Student: What is the target, and where does the nanobody sit?

Tutor: It is a WGR domain-containing protein, or possibly one domain of it, from a Candidatus Woesearchaeota archaeon. The site is mostly helical, mixing aromatic and charged side chains. Nothing here is measured in a lab: both the structures and the outcomes are computed predictions.

Student: Here is the target: MPLPSASPPHNLLPFVIFTYSIENLSKTDKVRFYYAIKGRDGKSGIVKEWNIQQLGRAVLLVPESHEHDVRAFLEHWKSAFESRRVWTVGQ

And the starting nanobody: DVQLQASGGGSVQAGGSLRLSCVASQNISDFWLLGWYRQVPGSQRERVALILNDRIRYAGSVEGRFTISRDNAKNSIYLQMNNLKPEDSAVYYCRAGDDEFYWGQGTQVTVSS

I number each chain sequentially, without an antibody scheme. Round one makes W32H in CDR1 and N53Q in CDR2. Binder W32 rests against target I46, W50, F73 and H76, and binder N53 against H76. What happens?

Tutor: The variant is a far poorer predicted binder, with no reliable placement. Histidine is smaller and more polar than tryptophan and may cover that largely hydrophobic patch badly, though N53Q could also contribute.

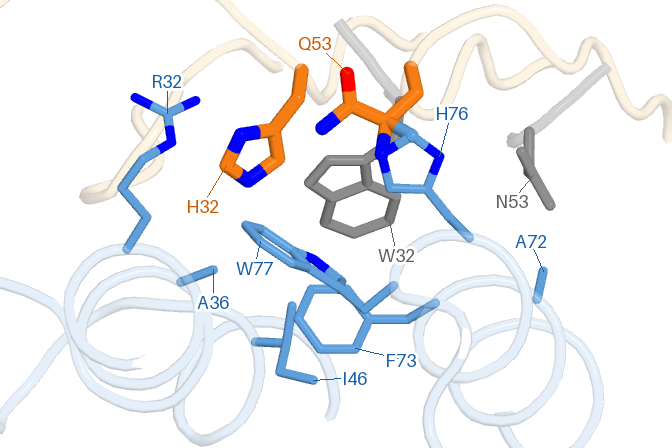
W32H and N53Q near target I46, F73 and H76, with old side chains gray, new ones orange and target residues blue. Only one of the repeated predictions is pictured each time, with dashes for its possible hydrogen bonds; the text counts only contacts that most of the models share.

Student: Next come R95N and D99R in CDR3. Binder R95 forms a salt bridge with target E49, and binder D99 with target R32.

Tutor: Predicted binding is much weaker, and the arrangement is uncertain. Both charge pairs are removed, and the new arginine may repel target R32.

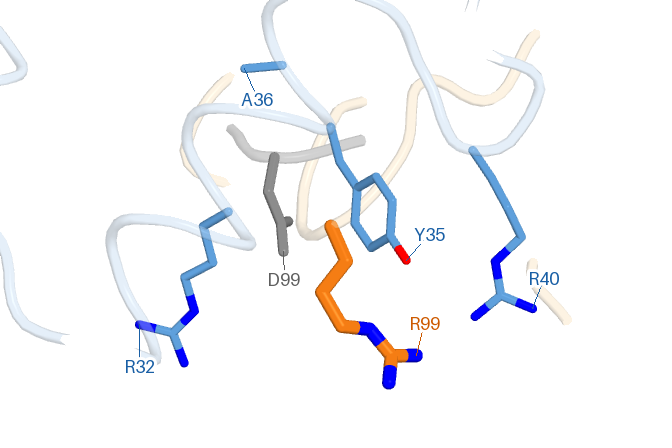
D99R with target R32, Y35, A36 and R40.

Student: What about L52M and D98G? Binder L52, in CDR2, lies against target D69, while D98, in CDR3, pairs with target R32.

Tutor: This outperforms the start in silico and becomes the running best. M52 reaches target A72 as well as D69, and G98 grazes H76. Binder W32 gains target A72 and binder F101 gains W50, although binder E100 loses its salt bridge to R40. Better nonpolar packing may outweigh the lost charge pairs.

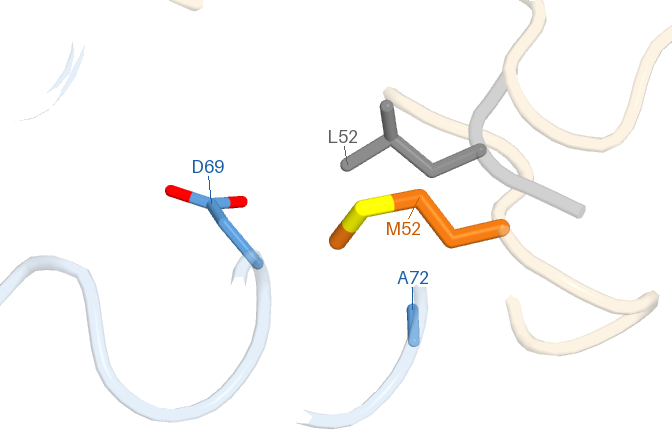
L52M with target D69 and A72.

Student: On that design, what do R55Y and G98V do? Binder R55, in CDR2, has a salt bridge to target E75, and G98 only skims H76.

Tutor: They give a poorer predicted binder. The nanobody shifts: Y55 meets target H68 and A72, V98 finds no lasting partner, and binder R57 loses H68. The added bulk at either position may disturb the fit.

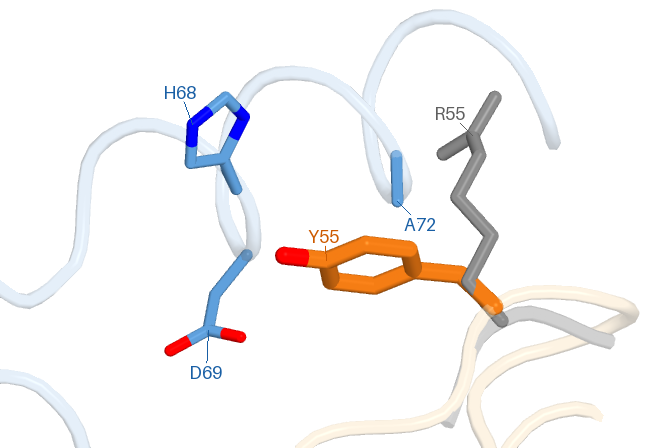
R55Y in an overlay with target H68, D69 and A72.

Student: Then R57I and D99E? Binder R57, in CDR2, hydrogen-bonds to target H68, while D99 pairs with target R32 and touches W77.

Tutor: The pair underperforms badly in silico, leaving no dependable model of the complex. Isoleucine cannot make that hydrogen bond, and glutamate keeps the charge but may be too long.

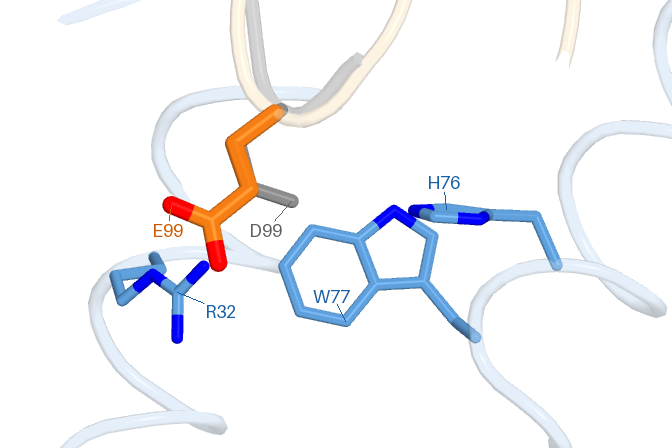
D99E in an overlay with target R32, H76 and W77.

Student: Round six makes W32M and D99L. Binder W32 now lies against target W50, A72, F73 and H76, and D99 still meets target R32 and W77.

Tutor: It is predicted to bind far more weakly, and its position is unresolved. Losing both a ring and a charge plausibly costs more than these nonpolar side chains return.

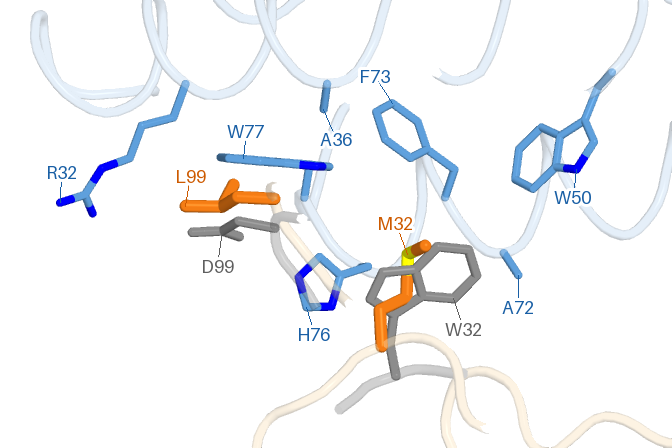
W32M and D99L with target R32, W50, F73, H76 and W77.

Student: And W32I with D99Q, replacing those same contacts?

Tutor: Again a much poorer predicted binder, with no trustworthy placement. Isoleucine lacks a flat face for the target's rings, and glutamine cannot form a salt bridge. Either could matter.

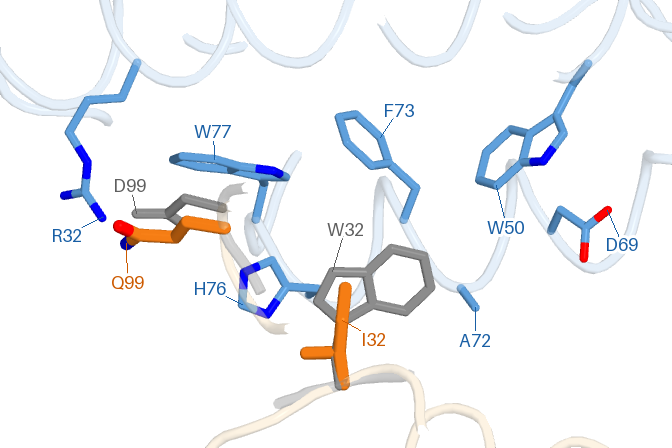
W32I and D99Q in an overlay with target R32, W50, F73 and W77.

Student: How about M52T and R95W? Binder M52 touches target D69 and A72, and R95 pairs with E49.

Tutor: In silico it underperforms by a wide margin and does not settle convincingly. Threonine may be too short, while tryptophan brings bulk and no charge to target E49.

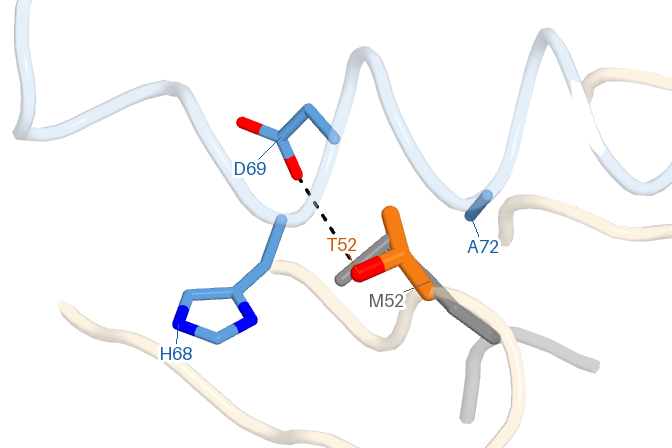
M52T with target H68, D69 and A72.

Student: Next are N53H and F101L. Binder N53 hydrogen-bonds to target E75 and the A72 backbone, while F101, in CDR3, sits against I46 and W50.

Tutor: Predicted binding is weaker. The nanobody moves, leaving H53 brushing target H76 and L101 against G45. Binder framework residue Y37 gains hydrogen bonds to target E49 and W50, apparently too little compensation.

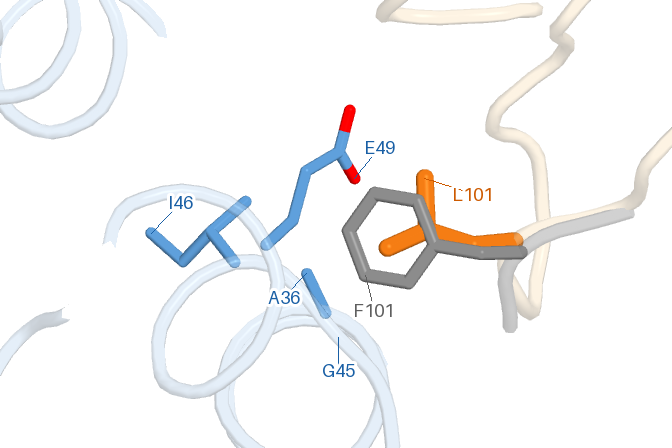
F101L in an overlay with target A36, G45, I46 and E49.

Student: What of D54T and R57E, both in CDR2? Binder D54 has no consistent contact, and R57 leans on and hydrogen-bonds to target H68.

Tutor: This underperforms the running best in silico. T54 also has no partner, E57 lies near the like-charged target D69, and binder R55 trades its E75 salt bridge for contact with H68. The cost may come from that rearrangement.

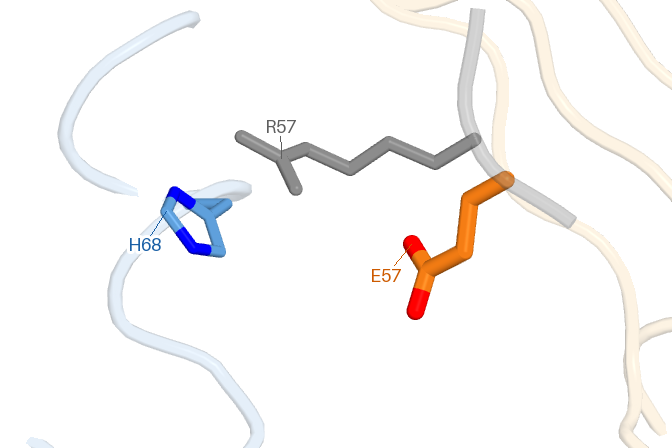
R57E with target H68.

Student: Round eleven makes M52L and R55L. Binder M52 contacts target D69 and A72, and R55 pairs with E75.

Tutor: It is predicted to bind more tightly and takes over as the running best. Both leucines lie against target H68, with L52 also on D69. Binder framework residue R47 gains a hydrogen bond to H66, while binder R57 loses its bond to H68. Nonpolar cover around H68 seems able to replace the salt bridge.

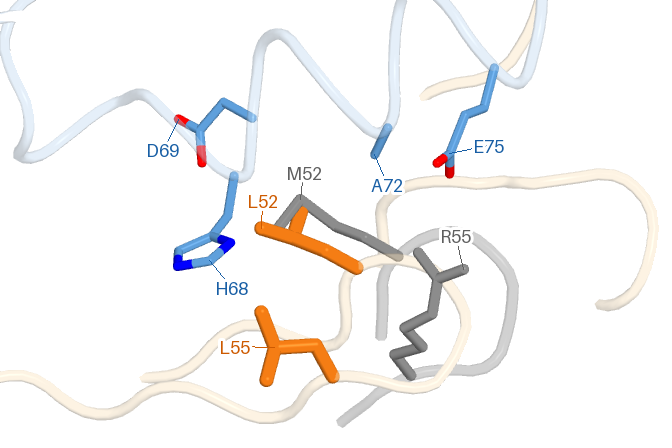
M52L and R55L with target H68, D69, A72 and E75.

Student: Now W32F with R57E? Binder W32 meets target W50, A72, F73 and H76, and R57 rests on H68.

Tutor: This is a better predicted binder, and both substitutions carry forward. F32 keeps all four contacts, and E57 hydrogen-bonds to target H68 despite nearby D69. Binder N53 gains a hydrogen bond to E75, and binder D99 a backbone one to H76. The smaller ring may seat better. R57E also appears in a poorer variant, so its effect may depend on context, or W32F may offset it.

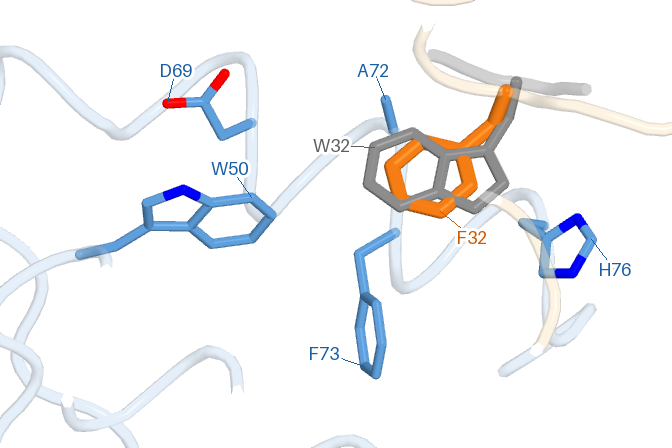
W32F with target W50, A72, F73 and H76.

Student: What do L50G and D54T do in CDR2? Binder L50 grazes target D69, and D54 has no stable contact.

Tutor: Predicted binding is about the same, so the running best stays. Neither new residue holds a contact, suggesting these side chains contribute little.

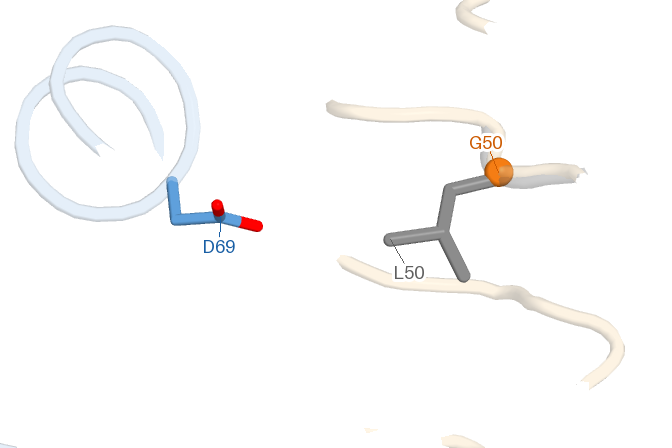
L50G with target D69.

Student: And F32Y with L52V? Binder F32 sits on target W50, A72, F73 and H76, and L52 on H68, D69 and A72.

Tutor: The variant is predicted to bind much more weakly, with its placement in doubt. Tyrosine's hydroxyl may not fit the patch, or valine may fall short, as threonine might.

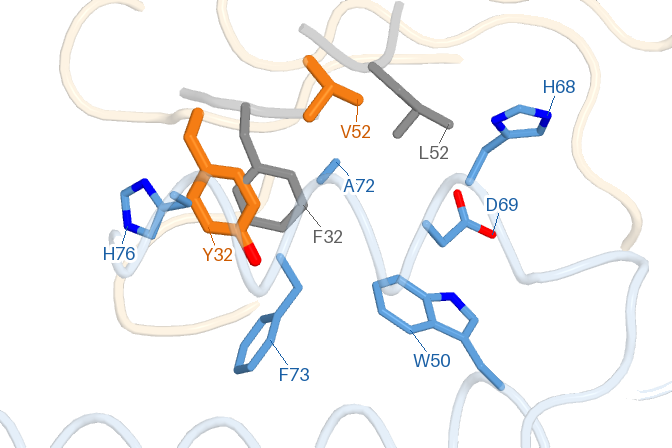
F32Y and L52V with target W50, H68, D69, A72 and F73.

Student: Then L33F and N53D? Binder L33, in CDR1, brushes target W50, and N53 hydrogen-bonds to E75.

Tutor: That makes a far poorer predicted binder, without a credible arrangement. Aspartate would face a like charge at target E75, and phenylalanine may crowd target W50.

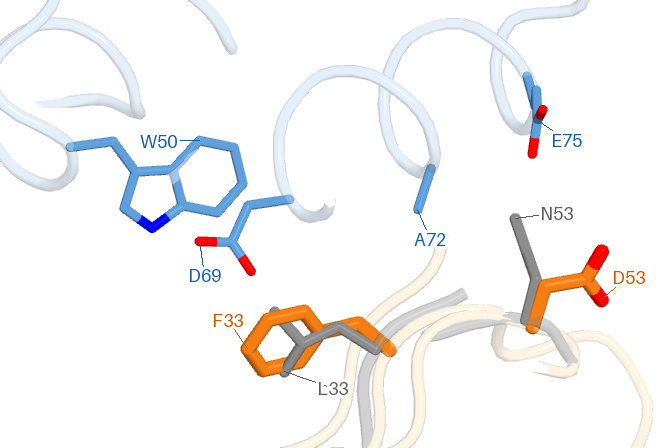
N53D and L33F in an overlay with target W50, D69, A72 and E75.

Student: What about F32Q and L55Y? Binder F32 covers its aromatic patch, and L55 touches target H68.

Tutor: They underperform heavily in silico, and no reliable complex emerges. Polar glutamine probably suits the patch poorly, and tyrosine at 55 again accompanies a decline.

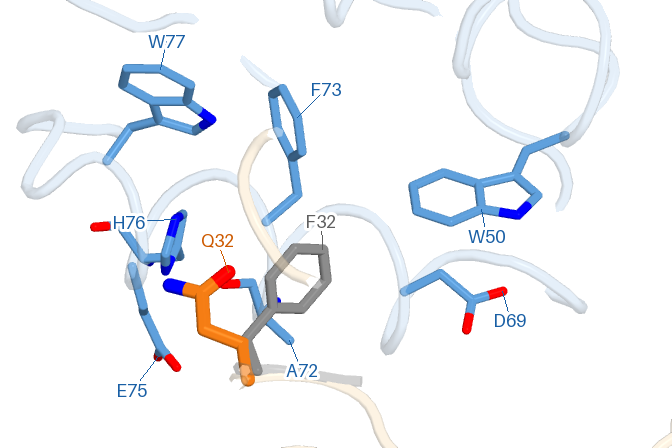
F32Q in an overlay with target W50, A72, F73 and H76.

Student: Which design is best overall?

Tutor: The one from round twelve, carrying W32F, R55L, R57E and D98G. It is a far better predicted binder than the start, with a confidently modelled interface.

Its sequence is: DVQLQASGGGSVQAGGSLRLSCVASQNISDFFLLGWYRQVPGSQRERVALILNDLIEYAGSVEGRFTISRDNAKNSIYLQMNNLKPEDSAVYYCRAGGDEFYWGQGTQVTVSS

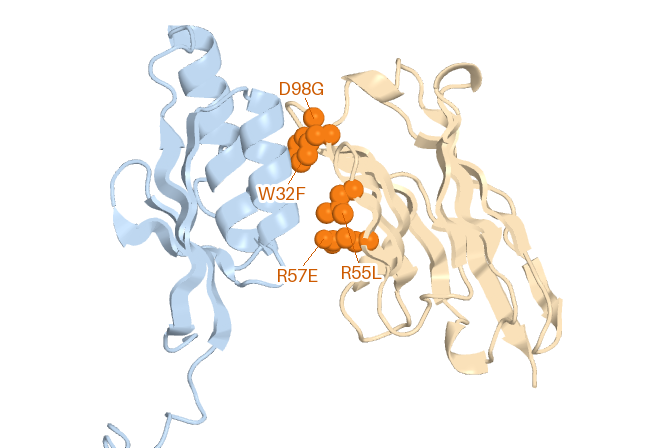
The whole final complex, with the target pale blue, the binder pale orange and side chains that differ from the start as orange spheres.

Student: So what does this target want?

Tutor: Substitutions come in pairs, so each preference is an inference. The predictions favor phenylalanine or tryptophan at binder position 32, against target W50, A72, F73 and H76, and binder F101 against I46 and W50. They favor keeping three salt bridges: binder R47 to target D69, R95 to E49, and D99 to R32. In CDR2, they favor leucine or methionine at 52, leucine at 55 against target H68, and asparagine at 53 bonding to E75. Binder E57 can bond to H68, though its own benefit is unclear. Glycine suits binder position 98, while 50 and 54 appear tolerant.

They disfavor polar or nonaromatic replacements at binder position 32, short branched side chains at 52, tyrosine at 55, an acid facing target E75, and replacing binder R95 or D99.